Student: The target is an antitoxin VbhA domain-containing protein from Nocardia: MTEPLPISEEFPDLFDGVPEQEQEAVVQVLASHRLDGMTLTREIVAEAIGYATGELSEAEYDQRVADRAATERG

The starting antibody Fv, numbered sequentially along each chain, is: VH: EVQLVESGGGLVQPGGSLRLSCAASGFSVSFGSIHWVRQAPGKGLEWVASINTRVSLTSYADSVKGRFTISADTSKNTAYLQMNSLRAEDTAVYYCARYTVLITSSGIPAYDFEYWGQGTLVTVSS VL: DIQMTQSPSSLSASVGDRVTITCRASQSIGNQLAWYQQKPGKAPKLLIYSASSLHSGVPSRFSGSRSGTDFTLTISSLQPEDFATYYCQQTKDLWTFGQGTKVEIK

Backbone model:
């Protein structure tokens, strides 16, 4: 059986330096989004890591998600 | 200014329970991870537990797994360590610590404990 | 589990001496290693992150380096305020500390 590569193997440089426990948690969140039909771009993966590790505030993350949704509609 | 203040330490009998608090200011406890690190008298540092509320992640050292529970209350900006079934070897100063994202010159992030509280002493003795 | 073996456990040196402390990881951790200084009765302070990056406000006499799984903290010219215990910590998988190195000023 061949599963898709884990997201951490699709974007290994983005996960560089991230503790393995947090990598696993981020990968699981993103895999759930992919199953719900989201295309995981490099930007989306980087934003998820920044949210999980605290580089982005909740408001900053929410704004980036909202901005992307508006661009996709327009 | 980032500050962490531990409280709740004290003397407790073996088999007893105690809850430690880590009150944060200058940042939200939901902003990254909060960790507990302990130091037995005359000994080195030992990582105990961590919580990251944004990804619903808790982790524990094998020495405390099943006995300690880390949690956070974002409305009070406070993390907690519930310690049950205490043993003499749990006697230590307990620090809470916050890792932060530190960017190296190469642009690769590092995640290290930049901020520590003053510690709170737990003594488990008959 | 990743184990950190730190040496020496203690040392004595004179002001102005070059001091070297080492840590060895039991497996590859890349650059995911930090160094901390702890003075008696105080919480640890971060000195070096990512093996070799100097934390803000730390004197330039402190430096860190890596060779494979061997990591070194160097104090180029020991000062009286450098009396402390030093810890390495890996951050790749969980957050394991070395056992510490106590530095005493002669």
């Amino acid at each position: 059986m061949t599963e898709p590569l884990p997201i951490s193997e699709e974007f290994p440089d983005l996960f560089d330096g991230v503790p393995e426990q947090e990598q696993e948690a981020v990968v699981q969140v993103l895999a759930s989004h992919r199953l719900d039909g989201m295309t995981l771009t490099r930007e989306i993966v980087a934003e998820a890591i920044g949210y999980a590790t605290g580089e982005l505030s909740e408001a900053e993350y929410d704004q980036r998600v909202a901005d992307r949704a508006a661009t996709e509609r327009g | 200014e980032v500050q962490l203040v531990e409280s709740g330490g004290g003397l407790v009998q073996p088999g007893g329970s105690l809850r430690l608090s880590c009150a944060a200011s200058g940042f939200s406890v939901s902003f990254g991870s909060i960790h507990w690190v302990r130091q037995a008298p005359g000994k080195g540092l030992e990582w105990v537990a961590s919580i990251n509320t944004r990804v619903s992640l808790t982790s524990y050292a094998d020495s405390v797994k099943g006995r300690f529970t880390i949690s956070a209350d974002t409305s009070k900006n406070t993390a907690y360590l519930q310690m049950n079934s205490l043993r003499a070897e749990d006697t230590a100063v307990y620090y809470c610590a916050r890792y932060t994202v530190l960017i190296t010159s190469s642009g690769i992030p590092a995640y290290d404990f930049e901020y520590w509280g003053q510690g709170t002493l737990v003594t488990v003795s008959s | 589990d990743i184990q950190m073996t730190q040496s020496p456990s203690s040392l004595s040196a004179s002001v102005g001496d070059r001091v070297t402390i080492t840590c060895r990881a039991s497996q590859s951790i890349g650059n995911q290693l930090a160094w901390y200084q702890q003075k008696p009765g105080k919480a640890p302070k971060l000195l070096i992150y990512s093996a070799s990056s100097l934390h803000s406000g730390v004197p330039s006499r402190f430096s860190g380096s890596r060779s494979g799984t061997d990591f070194t903290l160097t104090i180029s010219s020991l000062q009286p305020e450098d009396f402390a215990t030093y810890y390495c910590q890996q951050t790749k998988d969980l957050w394991t500390f070395g056992q510490g190195t106590k530095v005493e000023i002669k």

Tutor: All structures and binding effects here are computational predictions, not measurements.

Student: Light-chain Thr91 grazes target Pro19, while light-chain Asp93 hydrogen-bonds to target Gln21 beside the like-charged Glu20. Would you expect isoleucine in place of both to loosen the binder's hold?

Tutor: Yes, the predicted hold loosens greatly. No reliable pose emerges, so contacts cannot tell us which substitution is responsible.

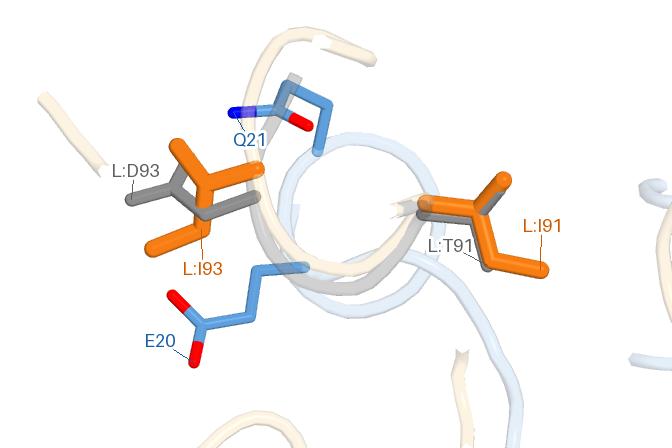
Light-chain Ile91 and Ile93 are overlaid on the earlier pose near target Glu20 and Gln21, with old side chains gray, new ones orange and target residues blue. Dashes in these pictures mark polar contacts in a single prediction; only those that persist from model to model count as bonds in the text.

Student: Light-chain Gln32 and Lys92 hydrogen-bond to the backbone of target Gly17 and Glu20, respectively. I'm tempted to drop the mutant with asparagine in place of Gln32 and tyrosine in place of Lys92. Would I miss a better binder?

Tutor: No, drop it; predicted binding declines. Its placement is uncertain, but the shorter asparagine may fail to reach target Gly17.

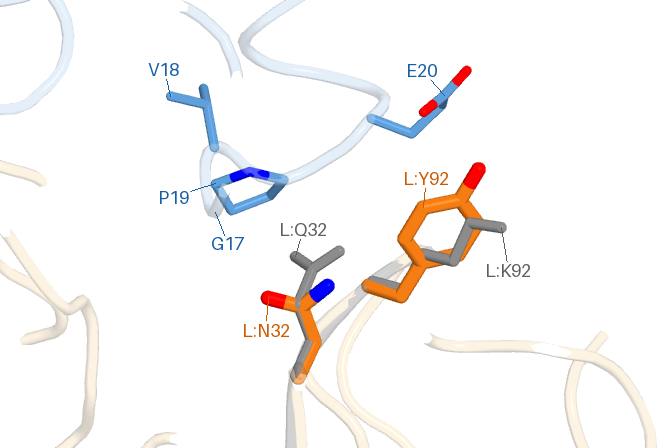
Light-chain Asn32 and Tyr92 appear with target Gly17 through Glu20.

Student: Heavy-chain Gly32 skims target Ala52 through Gly54. Heavy-chain Arg54 rests against target Tyr51 and hydrogen-bonds to its backbone and that of Leu56. Is the binder improved by glutamine in place of Gly32 and aspartate in place of Arg54?

Tutor: It appears not; computed binding worsens sharply, with no dependable pose. Aspartate cannot donate arginine's hydrogen bonds and glutamine may crowd the site, so either could contribute.

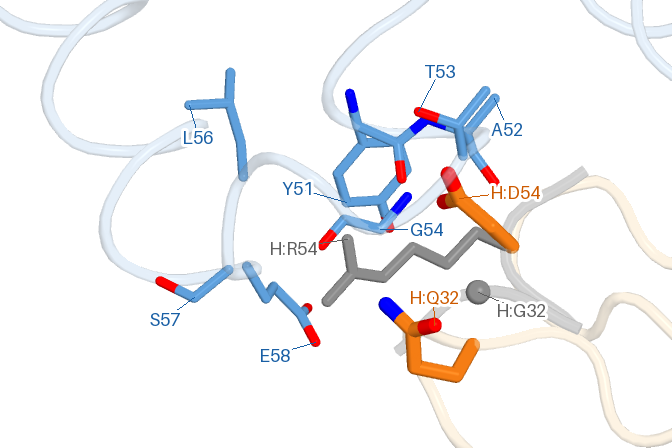
Heavy-chain Gln32 and Asp54 are laid onto the earlier pose near target Tyr51 through Gly54 and Leu56.

Student: Heavy-chain Asn52 hydrogen-bonds to target Glu22 and the Ala52 backbone, and heavy-chain Tyr111 covers target Gly17, Val18, Pro19 and Thr53. Would threonine in place of Asn52 and leucine in place of Tyr111 help engagement?

Tutor: No, they are predicted to hinder it severely. The new contacts are unresolved, though leucine plausibly cannot cover the surface that the aromatic ring does.

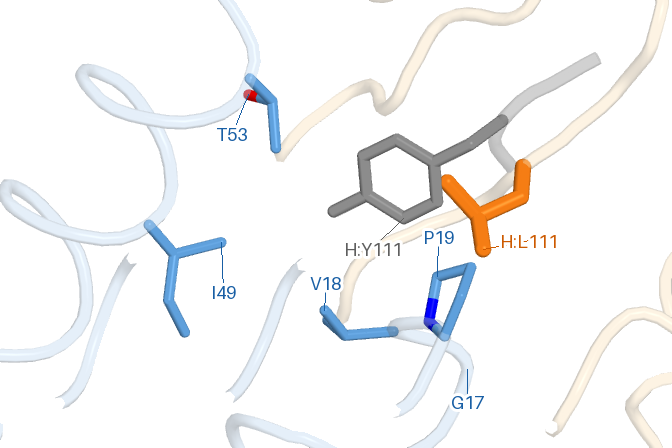
Leucine in place of heavy-chain Tyr111 is shown with target Gly17, Val18, Pro19 and Thr53.

Student: Heavy-chain Tyr99 leans on and hydrogen-bonds to target Glu22, and light-chain Asp93 bonds to target Gln21 beside Glu20. True or false: glutamine in place of Tyr99 with serine in place of Asp93 would outperform the incumbent, still our starting design.

Tutor: True, it is predicted to bind better and becomes the incumbent. Gln99 keeps the Glu22 bond, while Ser93 bonds to both Glu20 and Gln21. Light-chain Trp95 gains contact with target Gln21, though heavy-chain Asn52 loses its Glu22 bond. Relief of charge repulsion is a likely reason, but neither substitution is tested alone.

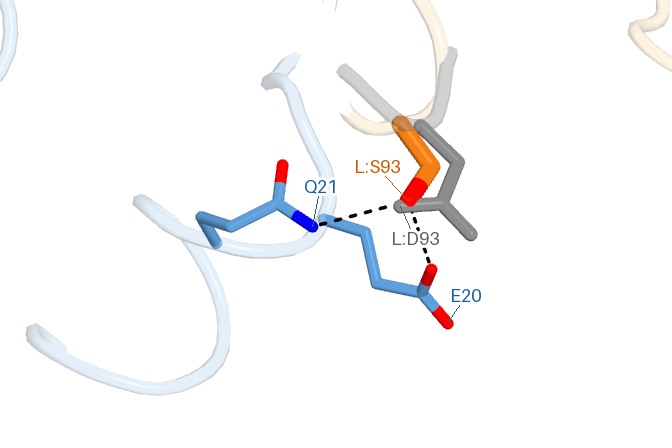
Serine in place of light-chain Asp93 is shown with target Glu20 and Gln21.

Student: Would you expect tyrosine in place of heavy-chain Arg54, which bonds to the backbone of target Tyr51 and Leu56, to loosen the hold?

Tutor: Yes, the modelled hold is far weaker, and no convincing pose remains. This substitution stands alone, suggesting that arginine's reach and multiple hydrogen-bond donors matter here. Neither tyrosine nor aspartate offers that combination.

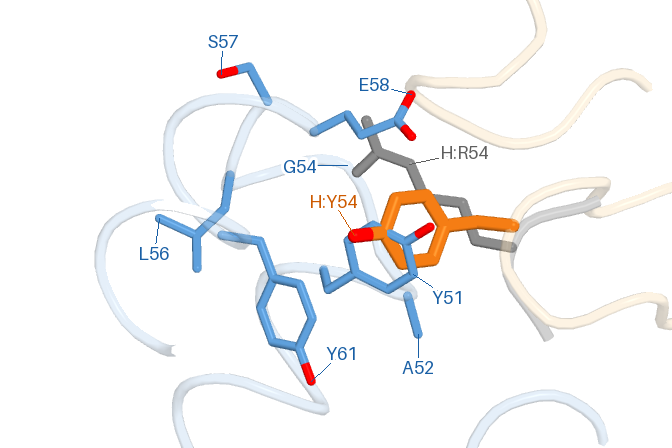
Heavy-chain Tyr54 is overlaid on the earlier pose near target Tyr51, Leu56 and Glu58.

Student: Heavy-chain Leu57 lies against target Gln21 and Glu22, and light-chain Ser93 bonds to target Glu20 and Gln21. If I drop the mutant with glutamate in place of Leu57 and aspartate in place of Ser93, do I miss a better binder?

Tutor: No, predicted binding falls steeply. There is no trustworthy structure, but both substitutions put negative charge near target glutamates, making repulsion plausible.

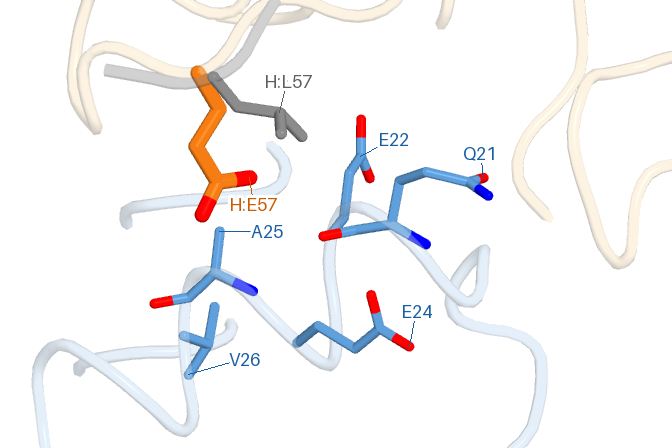
Heavy-chain Glu57 is laid onto the earlier pose near target Gln21, Glu22 and Glu24.

Student: Heavy-chain Gly32 brushes target Ala52 through Gly54, and light-chain Gln32 bonds to the target's Gly17 backbone. Is the binder improved by asparagine in place of that glycine and histidine in place of that glutamine?

Tutor: It appears not; computed binding worsens. Asn32 bonds to the target's Thr53 backbone, His32 bonds to target Asp16, and heavy-chain Asn52 regains target Glu22. However, the Gly17 bond disappears, as does light-chain Trp95's contact with target Gln21. These exchanges do not clearly explain the decline.

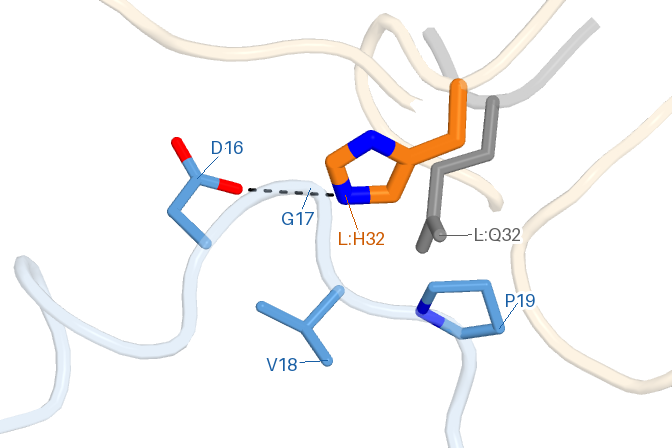
Histidine in place of light-chain Gln32 appears with target Asp16 through Pro19.

Student: Heavy-chain Leu57 touches target Gln21 and Glu22, while light-chain Lys92 shares a backbone hydrogen bond with target Glu20. Would tryptophan in place of Leu57 and serine in place of Lys92 help engagement?

Tutor: No, engagement is expected to suffer badly, and the pose is uncertain. Tryptophan may be too bulky, and serine, like tyrosine earlier, removes a positive charge near Glu20.

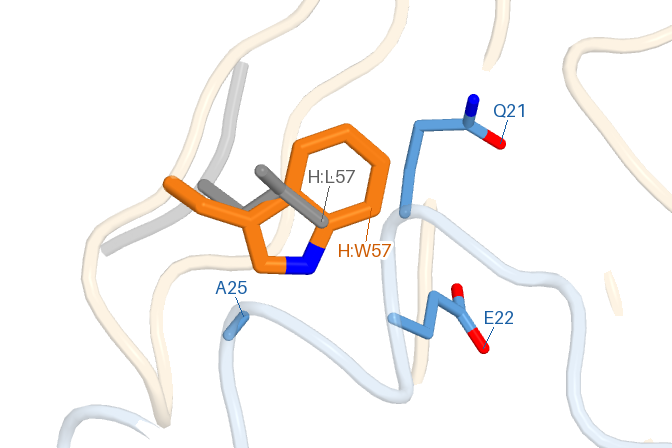
Tryptophan in place of heavy-chain Leu57 appears with target Gln21, Glu22 and Ala25.

Student: Light-chain Ser93 bonds to target Glu20 and Gln21, and light-chain Leu94 holds Gln21 through packing and a backbone hydrogen bond. True or false: isoleucine in place of Ser93 with histidine in place of Leu94 would outperform the incumbent.

Tutor: False, it is predicted to underperform. Ile93 touches both target residues without hydrogen bonds, and His94 hardly reaches Gln21. Heavy-chain Asn52 and Ser59 gain bonds to target Glu22 and Gln21, respectively, but apparently cannot make up for the light chain's losses.

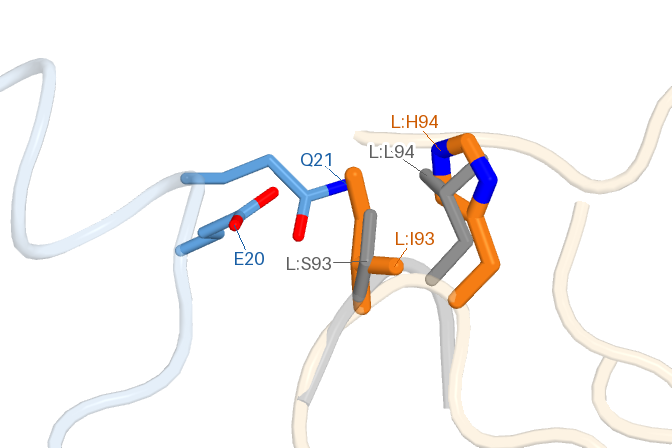
Light-chain Ile93 and His94 are shown with target Glu20 and Gln21.

Student: Heavy-chain Phe31 sits against target Gly54, Leu56 and Ser57, and heavy-chain Gln99 bonds to target Glu22. Would you expect arginine in place of both to loosen the hold?

Tutor: Yes, the predicted loss is large. Without a credible pose the cause is unclear, but even an acidic surface may lack room for long, positive side chains at these spots.

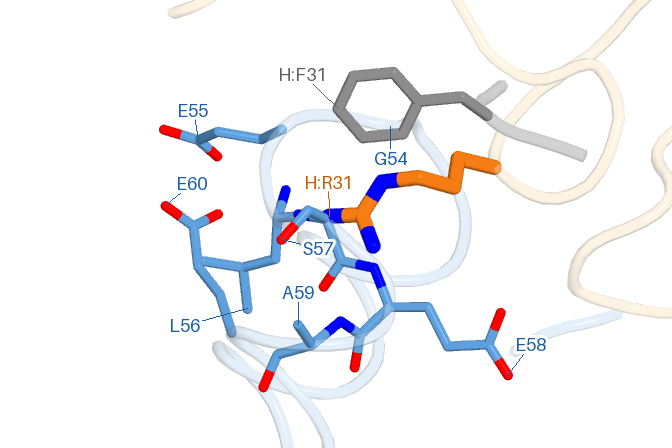
Heavy-chain Arg31 is overlaid on the earlier pose near target Gly54 through Glu60.

Student: Heavy-chain Ser33 hydrogen-bonds to target Glu22. I'm tempted to drop arginine in place of Ser33 from the panel. Would that mean missing a better binder?

Tutor: No, drop it; modelled binding declines. Arg33 forms a salt bridge with Glu22, but heavy-chain Gln99 loses its bond there, and light-chain Leu94 lets go of target Gln21. The larger side chain seems to cost its neighbours more than it contributes.

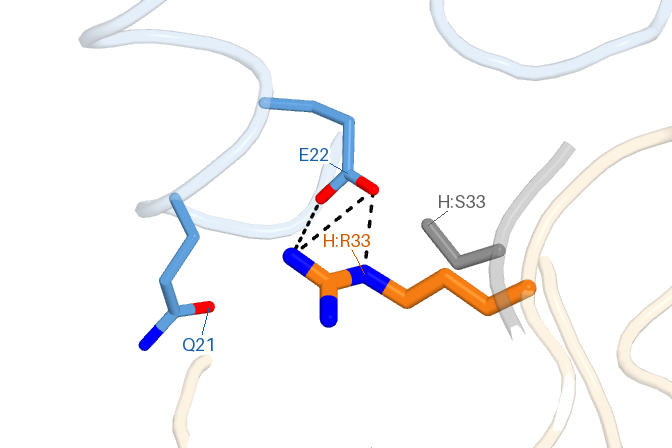
Arginine in place of heavy-chain Ser33 appears with target Gln21 and Glu22.

Student: Heavy-chain Asn52 bonds to the target's Ala52 backbone, and heavy-chain Tyr111 spans target Gly17 through Pro19 and Thr53. Is the binder improved by alanine in place of Asn52 and leucine in place of Tyr111?

Tutor: It appears not; predicted binding is far worse, with no settled pose. Both mutants carrying Leu111 also replace Asn52, so the cause could be the lost ring, the lost backbone bond or both.

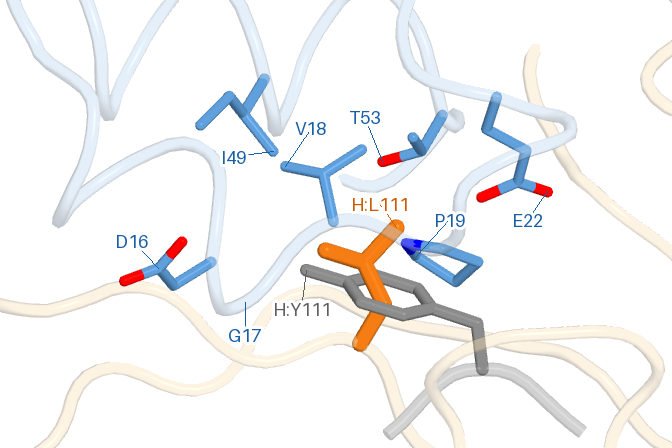
Leucine in place of heavy-chain Tyr111 appears with target Asp16 through Pro19, Glu22 and Thr53.

Student: Heavy-chain Pro109 makes only glancing contact with target Asp16 and Gly17. Would you expect lysine in place of Pro109 to help engagement?

Tutor: Yes, it is predicted to help, and it joins the incumbent. Lys109 lies against target Glu55 and forms a salt bridge with it. The gain probably comes from adding a charge pair while leaving the other contacts intact.

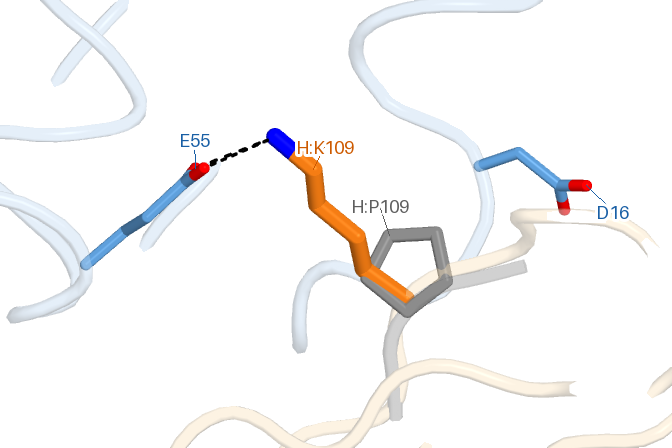
Lysine in place of heavy-chain Pro109 is shown with target Asp16 and Glu55.

Student: Heavy-chain Val101 touches target Glu55, and light-chain Ser93 bonds to target Glu20 and Gln21. True or false: leucine in place of Val101 with aspartate in place of Ser93 would outperform the incumbent.

Tutor: False, computed binding falls far short, and the geometry is unresolved. Aspartate probably restores repulsion with Glu20, although the larger leucine may also fit poorly.

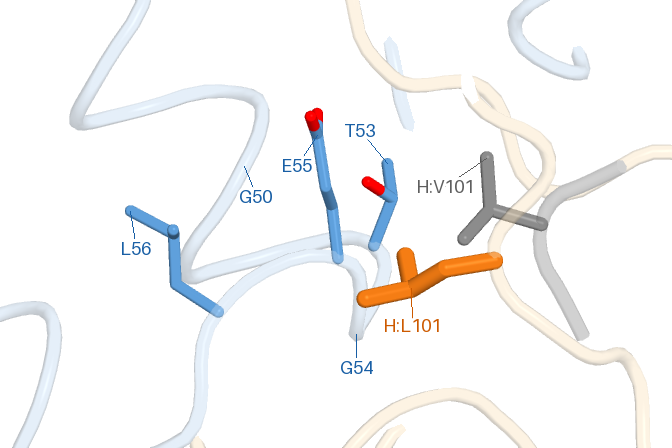
Heavy-chain Leu101 is laid onto the earlier pose near target Thr53 through Leu56.

Student: Heavy-chain Ser33 bonds to target Glu22, while heavy-chain Ile108 has no consistent target contact in the incumbent. Would you expect proline in place of Ser33 and arginine in place of Ile108 to loosen the hold?

Tutor: No, the predicted hold tightens, and both are kept. Pro33 gives up the hydrogen bond and only brushes target Glu22, Ala52 and Thr53, while Arg108 forms a salt bridge with target Asp16. That bridge is a plausible contributor, but the two effects cannot be separated.

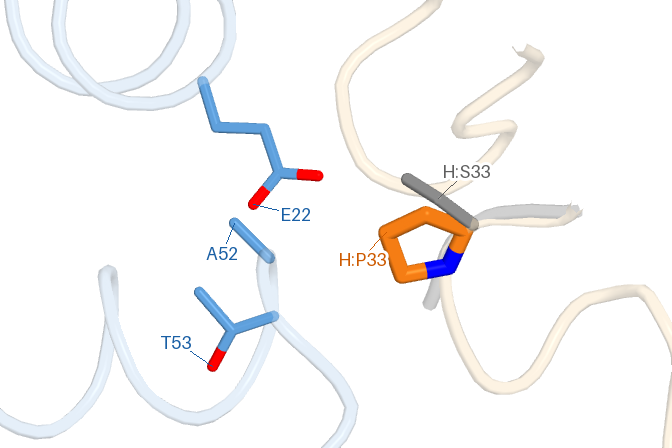
Proline in place of heavy-chain Ser33 appears with target Glu22, Ala52 and Thr53.

Student: Which design comes out best overall?

Tutor: That mutant, which carries heavy-chain Pro33, Gln99, Arg108 and Lys109 with light-chain Ser93. It is predicted to bind far better than the start, with a confidently modelled interface: VH: EVQLVESGGGLVQPGGSLRLSCAASGFSVSFGPIHWVRQAPGKGLEWVASINTRVSLTSYADSVKGRFTISADTSKNTAYLQMNSLRAEDTAVYYCARQTVLITSSGRKAYDFEYWGQGTLVTVSS VL: DIQMTQSPSSLSASVGDRVTITCRASQSIGNQLAWYQQKPGKAPKLLIYSASSLHSGVPSRFSGSRSGTDFTLTISSLQPEDFATYYCQQTKSLWTFGQGTKVEIK

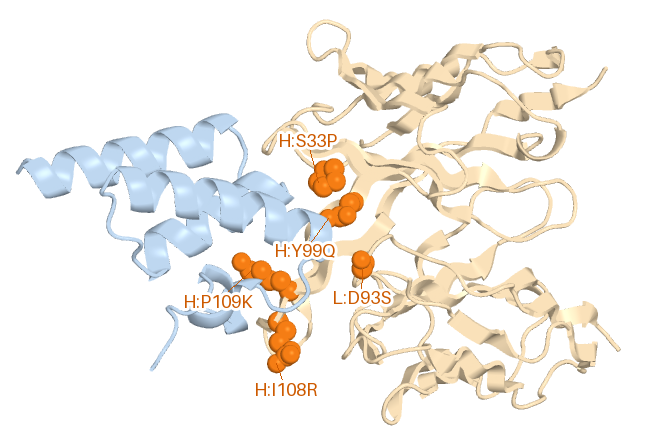
The final complex shows the target in pale blue and the binder in pale orange, with side chains that differ from the start as orange spheres.

Student: What does this target want from a binder?

Tutor: The predictions favor positive side chains that reach its acidic residues without disturbing neighbours: heavy-chain Lys109 for target Glu55, heavy-chain Arg108 for target Asp16, and light-chain Lys92 for target Glu20. They also favor heavy-chain Arg54 bonding to the target's Tyr51 and Leu56 backbone. Among these, single substitutions support only Lys109 and Arg54.

Neutral polar residues appear to suit the other hydrogen bonds: light-chain Ser93 at target Gln21, heavy-chain Gln99 at target Glu22, and light-chain Gln32 and heavy-chain Asn52 along the target's backbone. The favored packing comes from aromatic heavy-chain Phe31 and Tyr111 and light-chain Trp95, alongside aliphatic heavy-chain Val55, Leu57 and Val101 and light-chain Leu94.

The predictions argue against acidic side chains near target Glu20 and Glu22, arginine at heavy-chain position 33, and probably extra bulk elsewhere around Glu22, though much of that evidence comes from paired substitutions.